# Side-chain choices in a minibinder for a thioredoxin family protein

The target is a thioredoxin family protein from Actinomycetes.

Target sequence: MAYYNDLSPYEYSDDADETGEGAGSGASLLNVGWLAEGHEFWRGDVPEGFVEALLDLAKDTVNVYRGMHFCDFCPTFQEARKNVRFRDVFIGSGEVHVRGGQGRVYAAPALVVHYVADHGYQPPREFVDAVLATGVGK

Starting minibinder sequence: NHFKLASEADLAQLPEDLRNDYLLIQSLIISGRYSRQEMEEFIDFMDRFLRRFVRENGSQYEGLRRRLMRVLRNIAEQVQ

Predicted structure:
Amino acid sequence: MAYYNDLSPYEYSDDADETGEGAGSGASLLNVGWLAEGHEFWRGDVPEGFVEALLDLAKDTVNVYRGMHFCDFCPTFQEARKNVRFRDVFIGSGEVHVRGGQGRVYAAPALVVHYVADHGYQPPREFVDAVLATGVGK
Amino acid sequence: NHFKLASEADLAQLPEDLRNDYLLIQSLIISGRYSRQEMEEFIDFMDRFLRRFVRENGSQYEGLRRRLMRVLRNIAEQVQ
Repeated sequence: MAYYNDLSPYEYSDDADETGEGAGSGASLLNVGWLAEGHEFWRGDVPEGFVEALLDLAKDTVNVYRGMHFCDFCPTFQEARKNVRFRDVFIGSGEVHVRGGQGRVYAAPALVVHYVADHGYQPPREFVDAVLATGVGK
Repeated sequence: NHFKLASEADLAQLPEDLRNDYLLIQSLIISGRYSRQEMEEFIDFMDRFLRRFVRENGSQYEGLRRRLMRVLRNIAEQVQ
């Protein structure tokens, strides 16, 4: 999995000239939770219910890769393979897109659920707030 | 079938957890039950962990890593 700093610009592709529905009209897309071995990440608590809300979002992923990605932070392959599912939800590929304030959209790998729950990853506060706000009507 | 497997001498040089992971991945590839993309992910995972092992234990293990990875790639080619 490629590493990106939290809140860095999300880059799709080198193709700038599509049919005009591109980035010039749309939301600011920001990376969250694209962790990799050899790169530090913030650790800390998250609010109650955050993991559950994030997992609900991971049920409807976008930009699904053709294969799985395995967590670099698990101690063995057997453990990493097991964690492509979290509470029976497949999180081993794909992204979640979460709308925040001021036209921002956060793009996180579905595997971020495991990073938070099992490795203590603390996402940026604005991402946490956006995820919880999405779950308010539940 | 006639797969050339990783040698016991090479496997004995690995820590037990890493050896067990290698043997599991080798068996998954041999099974023929996985797509090309899935087998590439197993192989990539194994190479990341072997590269970590070489980094932590010294460059004298680079030949071991290359031999062990060649075995997995050869099996994956035969299964295709």

All structures and binding outcomes here are computational predictions, and none has been measured.

## 1. L28A

The binder with L28A is predicted to underperform the starting design. Leu28, in the binder's helix 2, rests against target Phe77 and Arg81. Alanine probably cannot reach them, although the variant has no reliable bound model to confirm this. Leu28 stays.

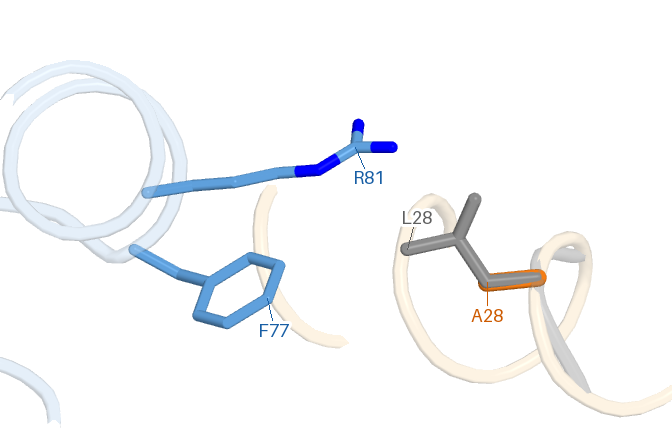
L28A overlaid on the earlier pose, with the old side chain gray, the new one orange, and target Phe77 and Arg81 blue. Here and below, any dashes link polar atoms that lie close in one sampled model; some don't hold up in repeat predictions, and the text doesn't count them.

## 2. D21L

D21L carries a predicted loss of affinity. Binder Asp21, also in helix 2, touches target Thr76 and Phe77 and hydrogen-bonds to the Phe77 backbone. The variant's placement is uncertain, but a leucine side chain cannot make that bond, which may explain the loss.

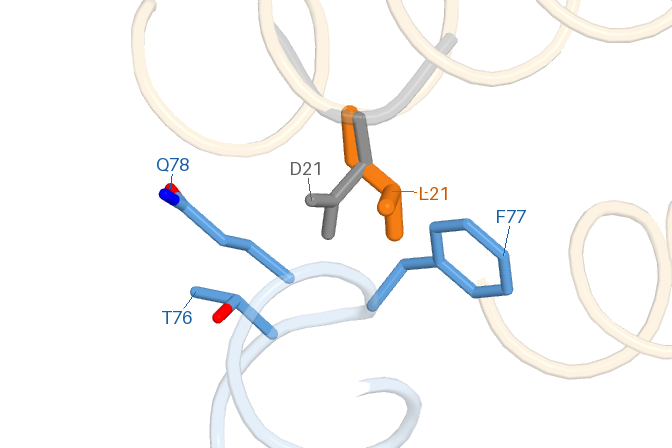
D21L overlaid on the earlier pose beside target Thr76, Phe77 and Gln78.

## 3. F42V

If we introduce F42V, we can expect binding to hold about steady. Phe42, in the binder's helix 3, contacts target Phe70 and Phe77, whereas valine reaches only Phe70. Elsewhere, binder Phe49 gains contact with target Thr76, and binder Tyr34 loses its hydrogen bond to target Arg81. An aromatic ring seems dispensable at position 42, but the starting design remains the best design so far.

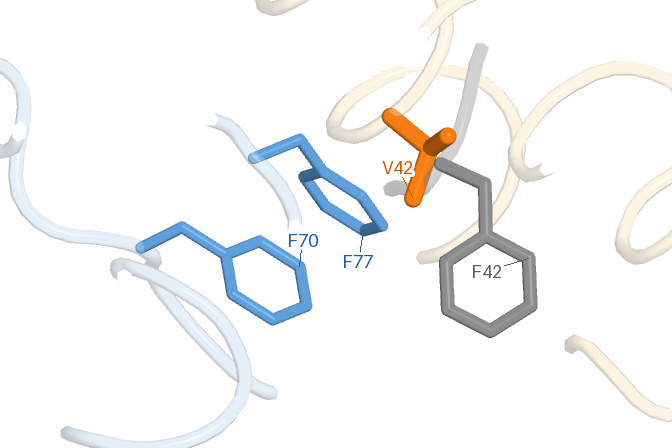
F42V with target Phe70 and Phe77.

## 4. F45Q

Following F45Q, the modelled complex is less stable. Binder Phe45 extends from helix 3 to lie against target Phe70, Thr76, Phe77 and Ala80. Glutamine's polar amide is probably a poor partner for this largely nonpolar patch, though its contacts cannot be assigned with confidence.

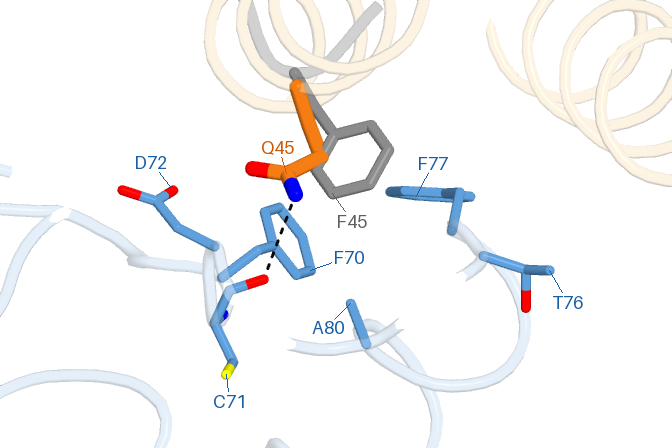
F45Q among target Phe70, Thr76, Phe77 and Ala80.

## 5. D21E

The binder with D21E is expected to bind less well than the starting design. Glutamate keeps the charge of Asp21 but adds a methylene group. No dependable binding geometry emerges, so we can only infer that the extra length misplaces the carboxylate relative to the backbone of target Phe77.

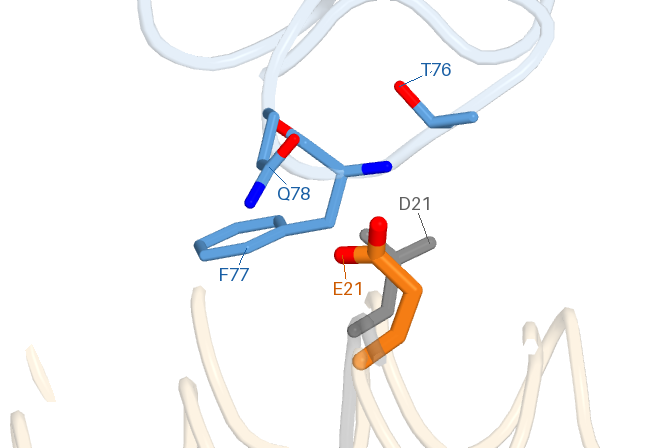
D21E beside target Thr76, Phe77 and Gln78.

## 6. E38H

For E38H, the prediction points to lower affinity. Binder Glu38, in helix 3, only grazes target Met68, and the histidine variant cannot be placed reliably. The contacts do not explain this result, and Glu38 is retained.

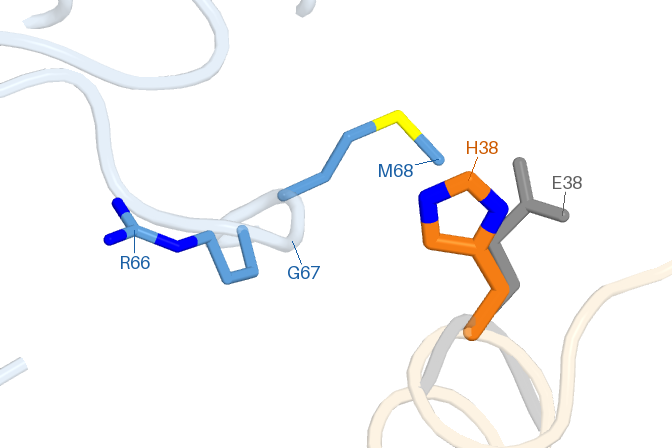
E38H overlaid on the earlier pose near target Arg66, Gly67 and Met68.

## 7. F42M

If we introduce F42M, predicted binding becomes much tighter. Methionine touches target Phe70 and Phe77, just as phenylalanine does, and binder Arg48 gains a hydrogen bond to the Phe70 backbone. A flexible nonpolar chain may fit these two rings better than a rigid ring does, while supplying the reach that valine lacks. This variant becomes the best design so far.

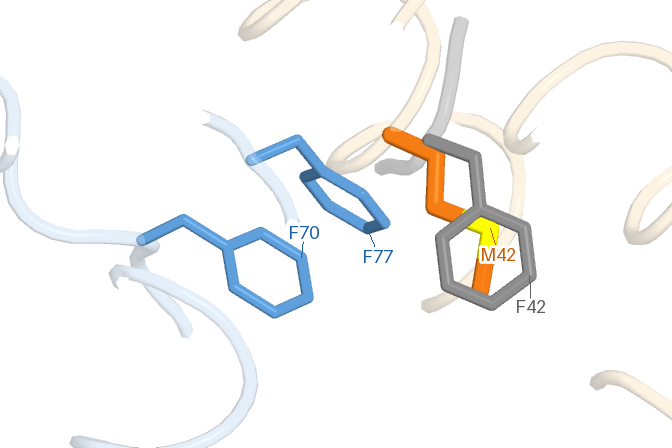
F42M with target Phe70 and Phe77.

## 8. D17E and I25V

Following D17E and I25V, both in helix 2, the complex is predicted to be less stable than with F42M alone. Binder Asp17 sits against target Thr76, which glutamate only brushes. Valine keeps the contact that Ile25 makes with target Phe77, but offers less nonpolar surface. The hydrogen bond from binder Arg48 to target Phe70 also disappears. Either mutation could be responsible, and neither is kept.

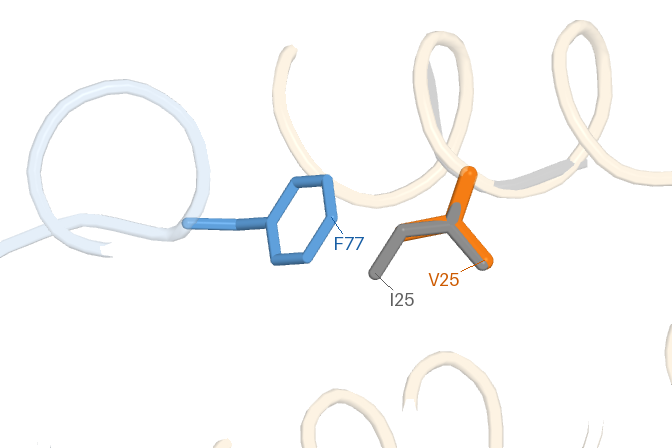
I25V beside target Phe77.

## 9. Q37L

The binder with Q37L roughly matches the best design so far in predicted affinity. In that design, binder Gln37 of helix 3 only skims target Tyr65, Arg66 and Met68, and leucine makes no consistent contact. There is apparently little to lose in this exchange, and it is not carried forward.

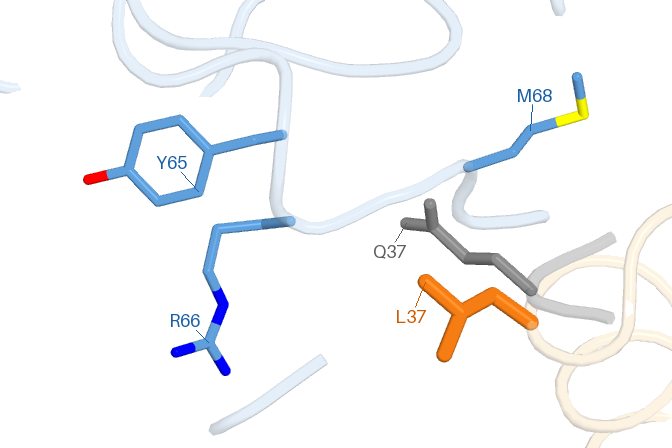
Q37L near target Tyr65, Arg66 and Met68.

## 10. E41F

E41F brings a large predicted loss of affinity. Binder Glu41, in helix 3, lies against the target loop containing Met68, His69 and Phe70. The variant has no trustworthy bound arrangement, perhaps because a bulky ring cannot fit between helix and loop.

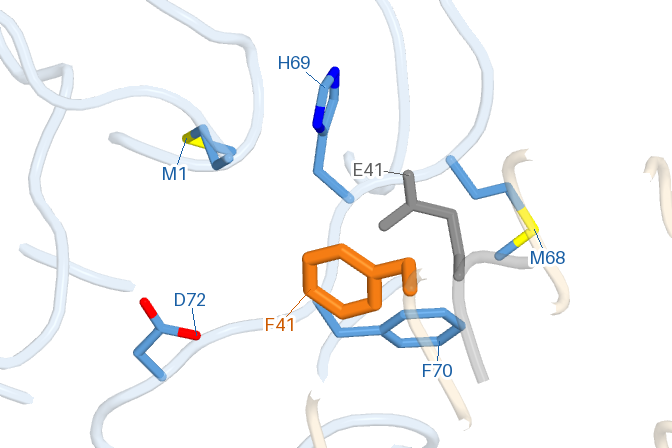
E41F with target Met1, Met68, His69, Phe70 and Asp72.

## 11. E41A

If we introduce E41A, we can expect much tighter binding. Alanine keeps glutamate's contacts with target Met68 and Phe70 but gives up His69, and binder Asp17 loses contact with target Thr76. Losing contacts therefore need not harm a design. Taken with E41F, the result suggests that this spot suits a small, uncharged side chain, which avoids both crowding and the cost of stripping water from a carboxylate. E41A joins F42M in the best design so far.

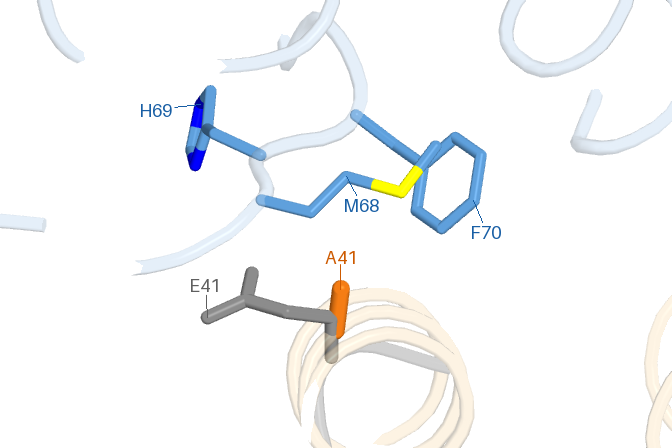
E41A beside target Met68, His69 and Phe70.

## 12. D17T and Q37M

Following D17T and Q37M, the modelled complex is more stable. Binder Asp17 has no persistent target contact at this stage, while threonine lightly touches target Pro75 and Thr76. Binder Gln37 now rests on target Gly67, and methionine does the same. These small differences do not clearly explain the gain, and neither mutation can be credited alone. Both are carried forward.

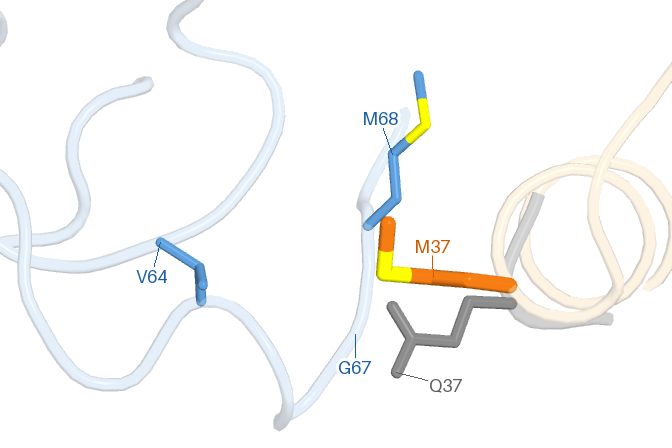
Q37M near target Val64, Gly67 and Met68.

## 13. R55Y

The binder with R55Y is predicted to fall short of the best design so far. Binder Arg55, in helix 3, forms a salt bridge with target Glu37, whereas the uncharged tyrosine finds no steady partner. Losing the charge pair is the likely cost, and Arg55 stays.

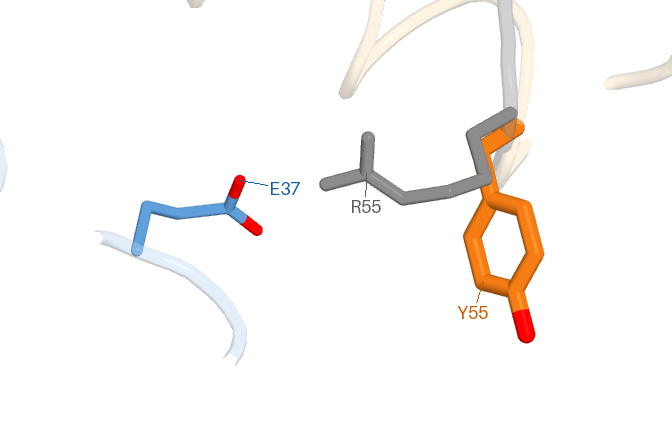
R55Y with target Glu37.

## 14. A41D

For A41D, the calculation indicates a loss of affinity. Aspartate retains alanine's contacts with target Met68 and Phe70 and adds a hydrogen bond to the Met68 backbone. Binder Asp21 also gains a bond to the backbone of target Gln78, and binder Glu38 replaces Met37 against target Gly67.

However, binder Arg48 loses its bond to target Phe70, and binder Arg52 no longer packs against target Glu37. The new hydrogen bonds probably fail to repay these losses and the return of a charge to position 41. Alanine is retained.

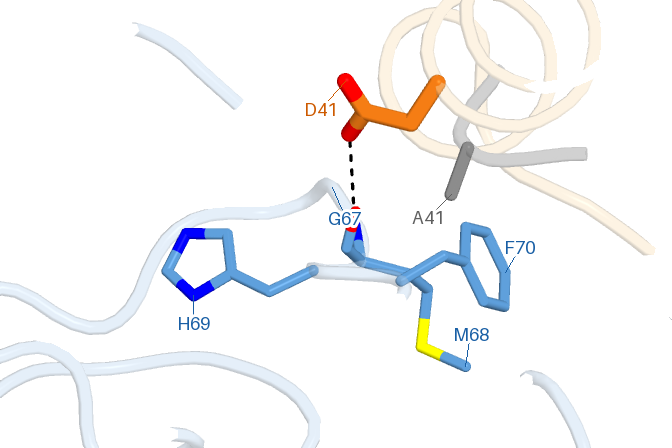
A41D beside target Gly67, Met68, His69 and Phe70.

## 15. D21W

If we introduce D21W, predicted binding becomes much looser. The variant's position on the target is unresolved, but tryptophan is bulky and cannot replace aspartate as a hydrogen-bond acceptor for the backbone of target Phe77. Together with D21L and D21E, this suggests that the site needs both a short side chain and an acceptor.

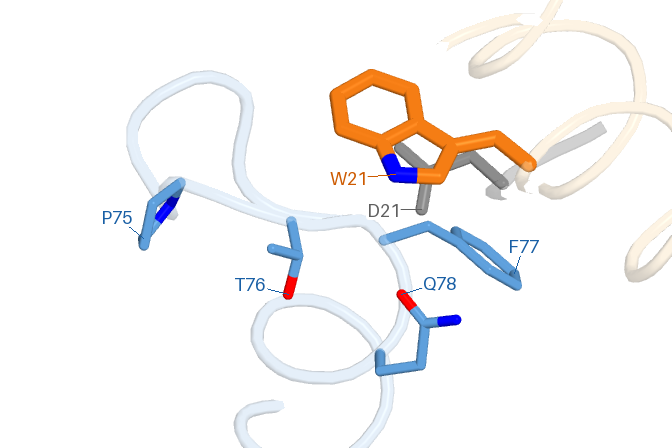
D21W near target Pro75, Thr76, Phe77 and Gln78.

## 16. I25Q

Following I25Q, the complex is computed to be far less stable. Binder Ile25 presents a branched hydrocarbon to target Phe77. Glutamine yields no convincing bound model, plausibly because it puts a polar group where the ring favors nonpolar cover. Ile25 stays.

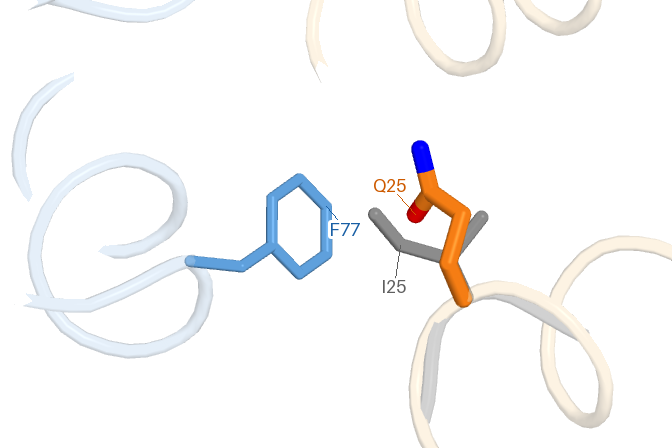
I25Q overlaid on the earlier pose beside target Phe77.

## 17. F45M

The binder with F45M is expected to bind far less well than the best design so far. Methionine touches the same target residues as Phe45: Phe70, Phe77 and Ala80. Binder Phe49 shifts from target Asp72 to Thr76 and Phe77, and binder Arg52 loses its packing against target Glu37. The broad, flat ring probably fills this site in a way that methionine cannot. A substitution that helps at position 42 thus does not transfer one helical turn away.

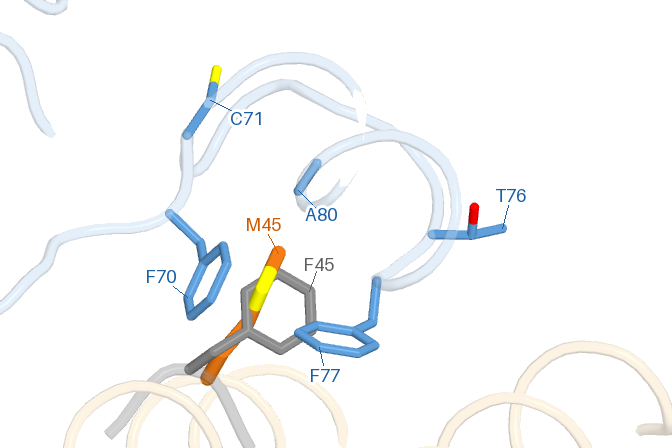
F45M among target Phe70, Thr76, Phe77 and Ala80.

## 18. F45E

F45E carries a large predicted drop in affinity. Glutamate still touches target Phe70 and Phe77, but loses Ala80 and brings its negative charge close to target Asp72.

Its neighbors also rearrange. Binder Arg48 trades its bond to target Phe70 for one to the Asp72 backbone and a salt bridge with target Glu37. Binder Phe49 moves from target Asp72 to Pro75, and binder Arg52 stops packing against target Glu37. Charge repulsion likely compounds the loss of the ring, and Phe45 is retained.

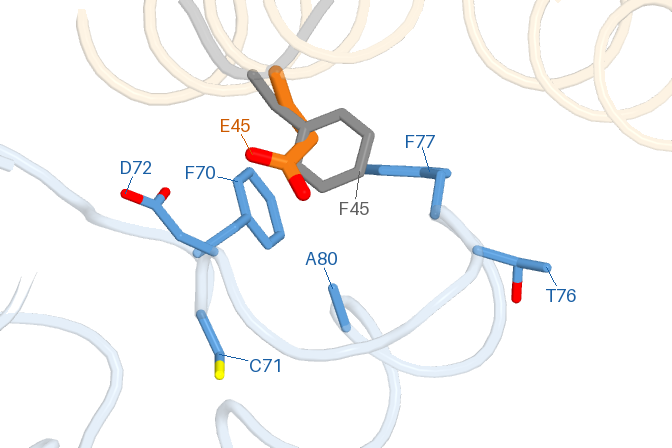
F45E with target Phe70, Asp72, Phe77 and Ala80.

## The resulting design

The best design overall is variant 12, which carries D17T, Q37M, E41A and F42M. It has a confidently modelled interface and is predicted to bind far better than the starting design.

Final sequence: NHFKLASEADLAQLPETLRNDYLLIQSLIISGRYSRMEMEAMIDFMDRFLRRFVRENGSQYEGLRRRLMRVLRNIAEQVQ

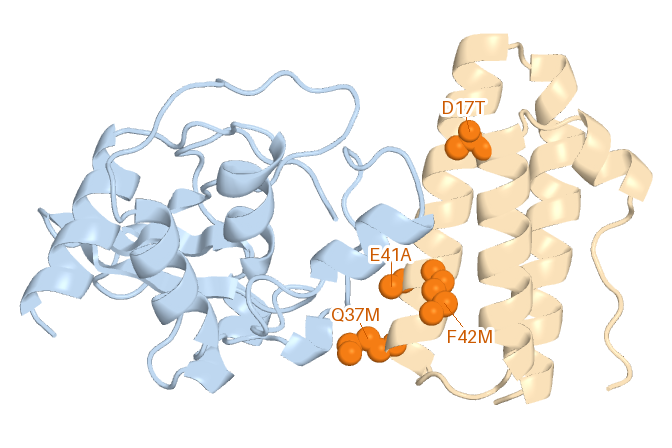
The whole final complex, with the target pale blue, the binder pale orange and the side chains that differ from the start as orange spheres.

## What this target wants from a binder

The predictions favor nonpolar packing around target Phe70 and Phe77. The binder's helix 2 covers Phe77 with Leu24, Ile25 and Leu28. Helix 3 does best with three distinct shapes: a small alanine at 41, a flexible methionine at 42 and an aromatic phenylalanine at 45.

Around this core, the models favor a short hydrogen-bond acceptor, binder Asp21, at the backbone of target Phe77, and a positive charge, binder Arg55, opposite target Glu37. Binder Arg48 and Arg52 form salt bridges with target Asp72 and Glu37, respectively, and binder Tyr34 hydrogen-bonds to target Arg81, although no variant tests these three directly. Binder Thr17 and Met37 are supported only as a pair.

The predictions argue against bulk or negative charge at binder position 41, a polar side chain at 25, truncation at 28, histidine at 38, and replacement of Asp21, Phe45 or Arg55.